# A helical minibinder against a YbaB/EbfC family protein

A lone tryptophan marks one end of the binding site on this target, a YbaB/EbfC DNA-binding family protein from Knoellia subterranea. It sits on a helix near the N-terminus, along with leucines, alanines and a few polar residues. All structures and binding outcomes here come from computation, and none from experiment.

Target sequence: MVTMSTDLSRLVAQAHAASQWRTEVDRLSGSGEFEGVTVEVTGSGAVSSLDVSDAACADGGRTLSQRIVAAVRAAQDDLAAQIRRSAIVTFGEDSEQVRMATAGGEQRLGRTASVIDTDFVQTGDGPIGANR

Starting binder, 73 residues: RRSRRIRRELRRILRRIRRLLSRSRSRGGSRRRRLIEELEVIVDQEEETYPPADYFLEMLRAIMKRVLRLLSA

Structure prediction before any mutation:
Amino acid sequence: MVTMSTDLSRLVAQAHAASQWRTEVDRLSGSGEFEGVTVEVTGSGAVSSLDVSDAACADGGRTLSQRIVAAVRAAQDDLAAQIRRSAIVTFGEDSEQVRMATAGGEQRLGRTASVIDTDFVQTGDGPIGANR
Amino acid sequence: RRSRRIRRELRRILRRIRRLLSRSRSRGGSRRRRLIEELEVIVDQEEETYPPADYFLEMLRAIMKRVLRLLSA
């Protein structure tokens, strides 16, 4: 019989491990480039730098806007891959933490890979990334 | 925003956990209260973090739901 105190201790330790991992992820940065636009994002996904070449501006504002969005998506894809790799190292490839990190990363710029995000309300103890 | 909704849910779960702990004031509850206080610190630290990390908030919510289920059994 595993006691309630042992089970509770394990759950609280999982929260501590996730908290420590979150601080490690905050140190990551992603980078992306598209057609003369370079973007860097922080571990939280916030844009930390944007560089636009003169050539990227030559085709008008609508085209430039599309290039910026594409570069941001590329930077966020790079960050998501780094977060996934970090989660695998930290929690193990088959962990639910890796599943949560993968699902969350896929929601950034409206690029969605799965119905997992739409299932959030239906899962009391399942995947967590489906809120909108 | 989604992070605000998850934070509200975390606070609601915490309130339910506190109510369950207050019902079990008999002997042997002090270790449980200390563990829940540690969990509260983690949740409070995330409220001070900007921008919020949705993936971490979701992990916390999953853990908190498990804690609530354990204490309700």

The binder lays its helices 2 and 3 along that target helix, and helix 3 also reaches the target's E96, Q97 and M100. Each variant is made from the running best and compared with it. Changed positions are always the binder's.

## Along the target's first helix

The first variant changes L to M at position 35, in helix 2, where the leucine rests against the target's L8, S9 and V12. Predicted affinity holds steady, and the starting design remains the running best. Methionine meets the same residues, suggesting that either hydrophobic side chain can cover this patch.

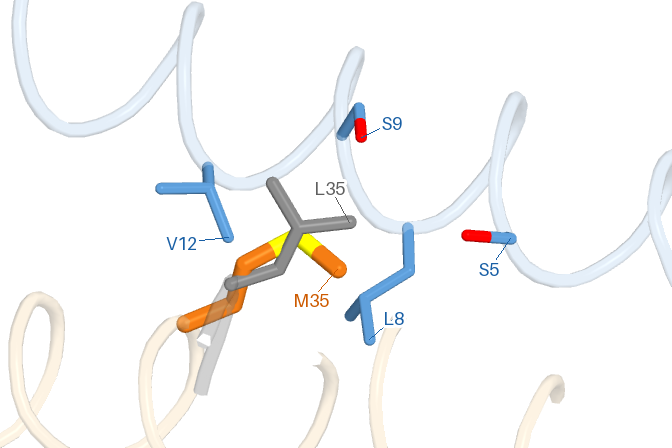
L to M at position 35 beside the target's S5, L8, S9 and V12, with the old side chain gray, the new one orange and target residues blue. Throughout, dashed lines are the polar contacts of just the one model drawn; the description keeps to bonds found in a majority of the models.

In helix 3, the next variant changes F to V at position 56. The phenylalanine lies across the target's A18, S19 and R22. Predicted affinity rises, and this becomes the running best. Valine keeps A18 and R22 and trades S19 for W21, the tryptophan. The binder's E46 gains a hydrogen bond to S19 and its L60 reaches the target's A15, while its Y55 loses R22. Removing the bulky ring probably lets the neighbors settle closer.

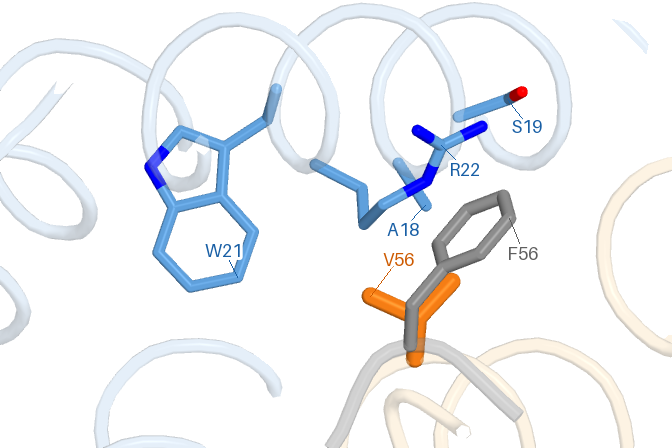
F to V at position 56, with the target's A18, S19, W21 and R22.

Two changes follow together: R to A at position 16 and R to N at position 32. The first arginine, in helix 1, has no lasting target contact, and the second, in helix 2, touches the target's L8. The variant scores level with the running best and is set aside. Alanine also stays clear of the target, while asparagine keeps L8 and hydrogen-bonds to S5. The binder's R31 loses its own bond to S5, so the exchange may simply balance.

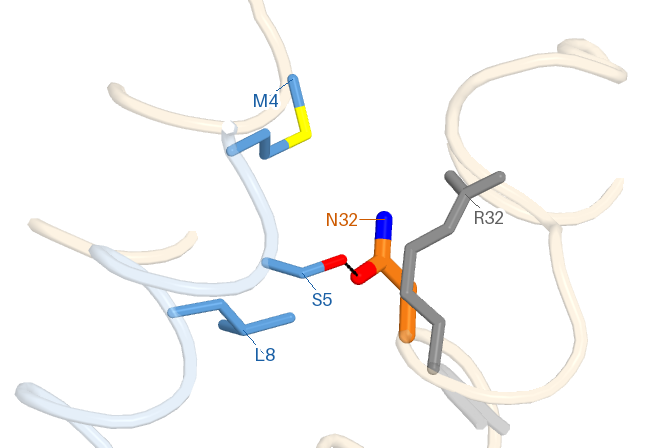
R to N at position 32, with the target's M4, S5 and L8.

Another pair is E to L at position 38 and I to L at position 63. The glutamate in helix 2 touches the target's V12 and hydrogen-bonds to H16, and the isoleucine in helix 3 covers L11, Q14 and A15. Predicted affinity falls sharply. The binder's L38 retains only V12, and its L63 lets go of L11. Either a lost polar contact or a poorer hydrophobic fit could be responsible, and the pairing leaves this open.

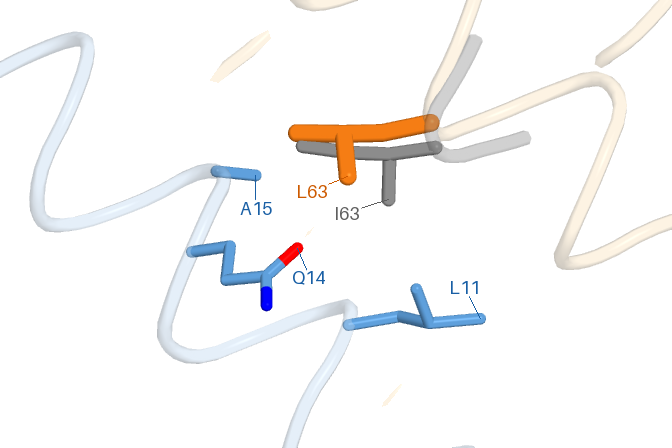
I to L at position 63, with the target's L11, Q14 and A15.

## The polar margins

At the end of helix 2, a variant changes E to I at position 46. This glutamate hydrogen-bonds to the target's S19 and forms a salt bridge with R22. The change is expected to hurt binding badly. Isoleucine still touches S19 but can make neither polar interaction, and a new hydrogen bond from the binder's T49 to R22 does not compensate. The carboxylate is probably what matters here.

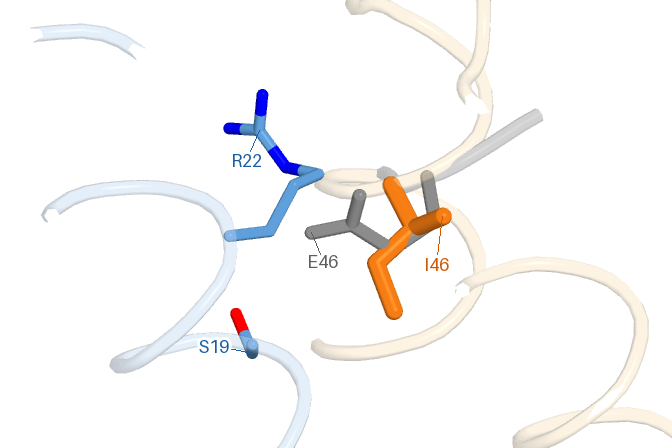
E to I at position 46, with the target's S19 and R22.

R to N at position 32 is then tried alone, again replacing the arginine that touches the target's L8. Predicted affinity is essentially unchanged, so the running best stands. As before, asparagine keeps L8 and bonds to S5, and the binder's R27 picks up the target's M4. A long, positive side chain appears unnecessary here.

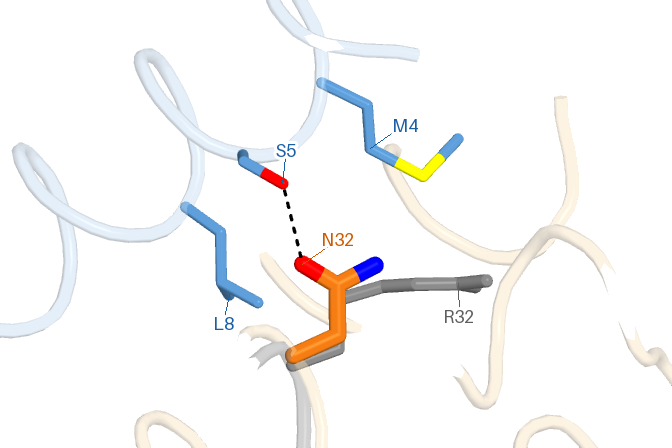
R to N at position 32 on its own, with the target's M4, S5 and L8.

Next come A to P at position 53 and R to K at position 66. The alanine, in the loop before helix 3, touches the target's R22. The arginine, in helix 3, lies against L11 and forms a salt bridge with E96. The pair scores about the same as the running best and is not kept. Both replacements preserve these contacts, which likely explains the tie, and the binder's Q45 adds a hydrogen bond to the target's S19.

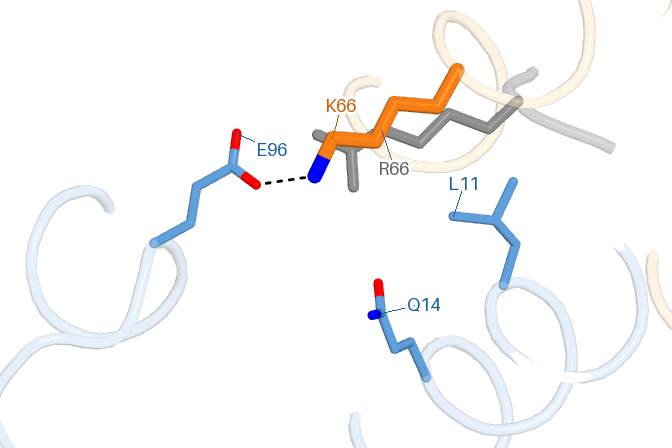
R to K at position 66, with the target's L11, Q14 and E96.

## Around W21 and the binder's loop

One variant combines L to I at position 39 with Y to A at position 55. The leucine in helix 2 only grazes the target's V12 and A15, and the tyrosine in helix 3 leans on W21. It scores above the running best and takes its place, carrying valine 56 forward. Isoleucine sits against L11, V12 and A15, and alanine still touches W21, although the binder's L35 loses S9 and its V67 loses L11. Better filling at 39, less bulk at 55, or both may account for the gain.

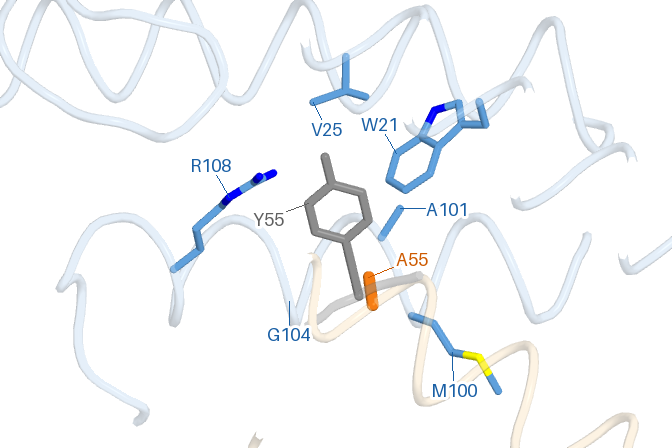
Y to A at position 55, with the target's W21, V25, M100, A101, G104 and R108.

The following variant changes E to A at position 37 and P to D at position 51. The glutamate in helix 2 has no persistent target contact, and the loop proline just brushes the target's S44. Predicted affinity drops steeply. Neither new residue holds onto the target. Farther away, the binder's R2 loses its hydrogen bond to Q107 and its I36 loses L8, hinting at a shifted pose.

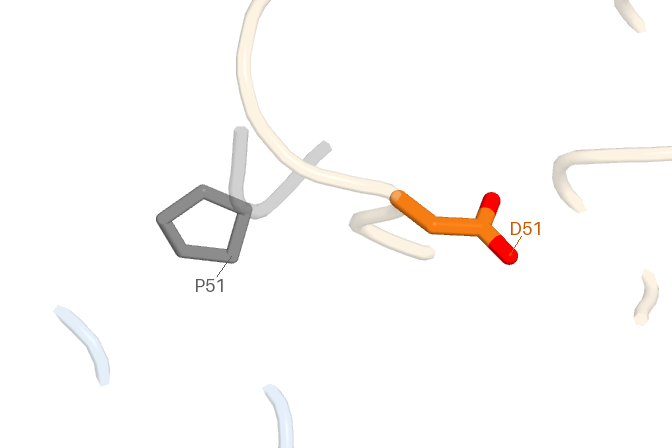
P to D at position 51, with the old binder laid onto the new pose and no target residue near enough to draw.

P to D at position 51 is also tried by itself, replacing the proline that skims the target's S44. This scores far below the running best, so the one change suffices for a large loss. Aspartate makes no stable contact, and the binder's A55 comes away from W21. Such light contacts hardly explain the result. Proline restricts the backbone and may hold the loop in a shape that positions helix 3.

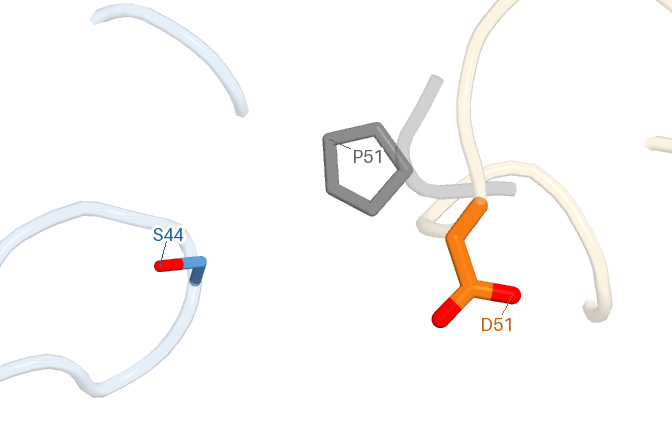
P to D at position 51 on its own, with the target's S44.

## The faces of helices 2 and 3

A further pair is E to Q at position 38 and R to I at position 66. The glutamate touches the target's V12 and bonds to H16, while the arginine touches L11 and pairs with E96. Together they are expected to hurt binding severely. The complex cannot be modelled reliably, so the new contacts are unknown. Isoleucine cannot form a salt bridge, which is a plausible cause, but the glutamine may also contribute.

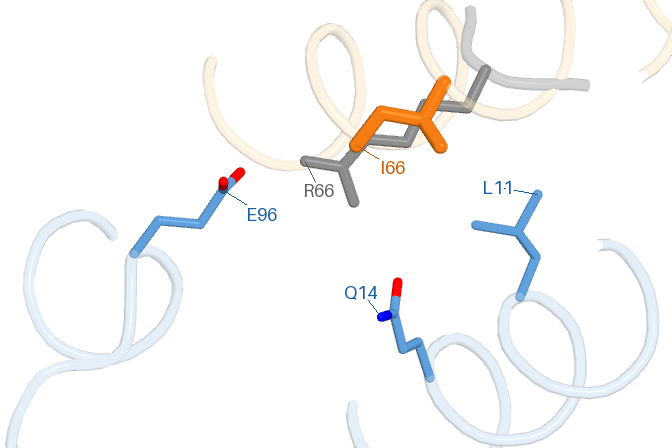
R to I at position 66, with the variant laid onto the earlier design's pose near the target's L11, Q14 and E96.

Helix 2 then receives R to H at position 32 and E to R at position 38. The arginine now touches the target's M4 and L8, and the glutamate meets V12 and H16. Predicted affinity barely moves, and the running best is retained. Histidine keeps M4 and L8 and bonds to S5, while the new arginine touches only V12. The bond to H16 thus seems dispensable, at least alongside this histidine, so its loss may not explain the earlier drops involving position 38.

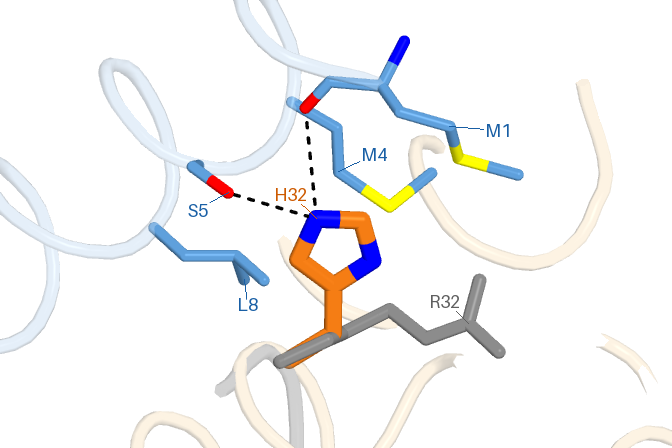
R to H at position 32, with the target's M1, M4, S5 and L8.

Q to D at position 45 comes with M to V at position 59. The glutamine in helix 2 lightly touches the target's S19. The methionine in helix 3 reaches among A18, W21, F91, Q97, M100 and A101. The variant scores far below the running best. Valine loses F91 and only skims the rest, probably leaving this largely hydrophobic pocket underfilled. Aspartate makes no lasting contact and puts another negative charge beside the binder's E46, so the cost may be shared.

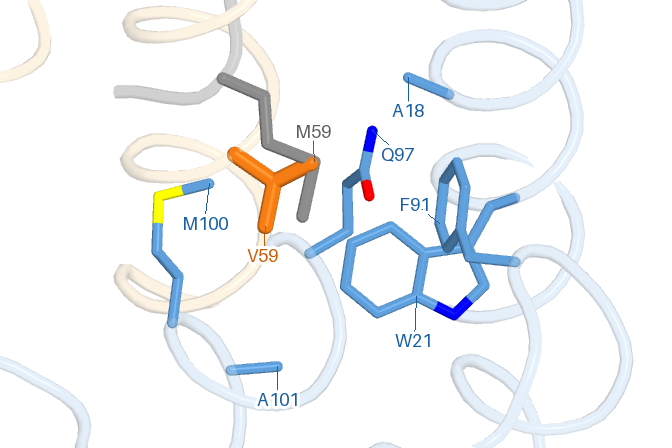
M to V at position 59, with the target's A18, W21, F91, Q97, M100 and A101.

Late in helix 3, a variant changes V to D at position 67 and L to E at position 70. Both original residues rest on the target's L8, and the leucine also meets D7. Predicted affinity falls heavily, and no trustworthy pose emerges. Carboxylates are costly to bury against leucine and may be repelled by D7, though their separate effects are unknown.

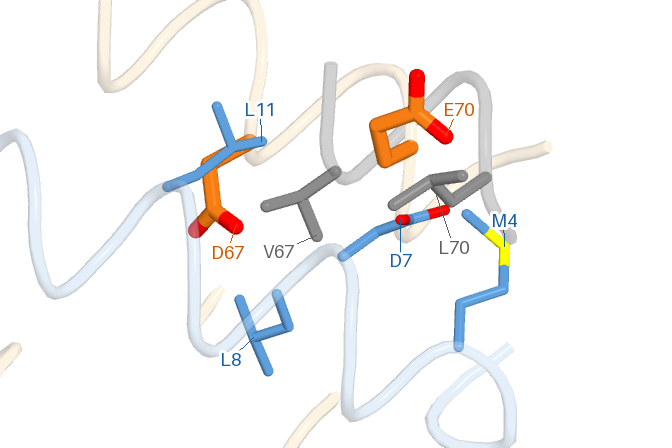
V to D at position 67 and L to E at position 70, with the target's M4, D7, L8 and L11.

L to M at position 35 returns on the present running best, where the leucine touches the target's L8 and V12. It scores on a par with that design and is not adopted. Methionine keeps both contacts, although the binder's V67 slips off L8. The two side chains again look interchangeable.

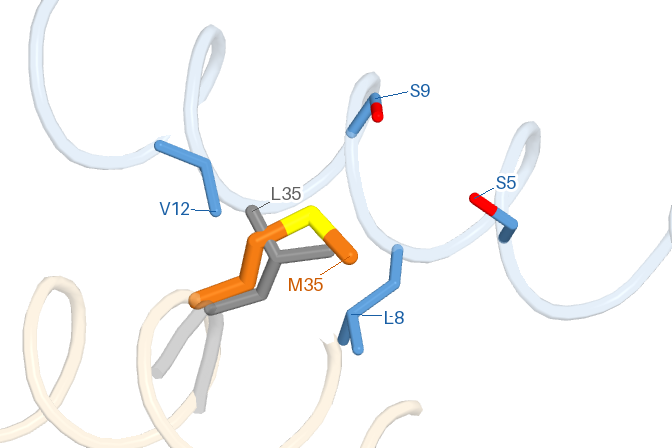
L to M at position 35 in this later design, with the target's S5, L8, S9 and V12.

R to K at position 66 is tried alone, replacing the arginine that meets the target's L11 and E96. The change is expected neither to help nor to hurt, and the running best stays. Lysine keeps L11 and the salt bridge, while the binder's I39 loses A15. A long, positive side chain of either kind seems to serve.

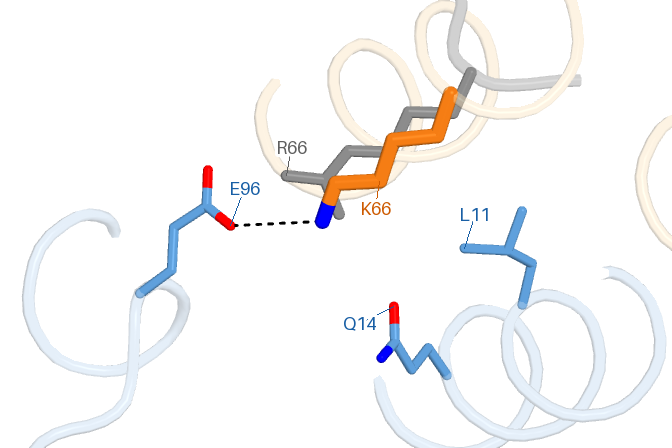
R to K at position 66 on its own, with the target's L11, Q14 and E96.

## The whole interface

The best design overall carries F to V at position 56, L to I at position 39 and Y to A at position 55. Its predicted affinity is far above that of the start, and its interface is modelled with confidence.

Final sequence: RRSRRIRRELRRILRRIRRLLSRSRSRGGSRRRRLIEEIEVIVDQEEETYPPADAVLEMLRAIMKRVLRLLSA

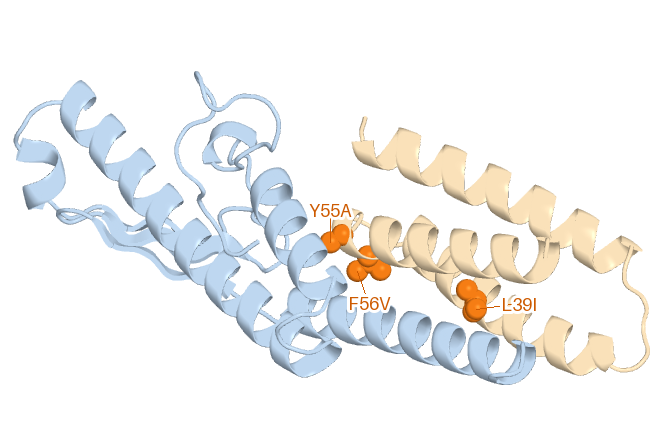
The final complex, with the target pale blue, the binder pale orange and side chains that differ from the start as orange spheres.

The predictions favor a hydrophobic face along the target's L8, L11, V12 and A15, supplied by binder positions 35, 36, 39, 42, 60, 63, 67 and 70. Near the target's W21, they favor valine over phenylalanine at 56 and a long methionine reaching into the pocket from 59, though the evidence for 59 comes from a paired change. Alanine at 55 and isoleucine at 39 are favored together.

At the margins, the predictions favor glutamate at 46 for the target's S19 and R22, arginine or lysine at 66 for E96, and proline in the loop at 51. Position 32 accepts several polar residues, and 35 takes leucine or methionine. The clearest things to avoid are isoleucine at 46, aspartate at 51, and a pair of acidic side chains at 67 and 70 facing the target's D7 and L8.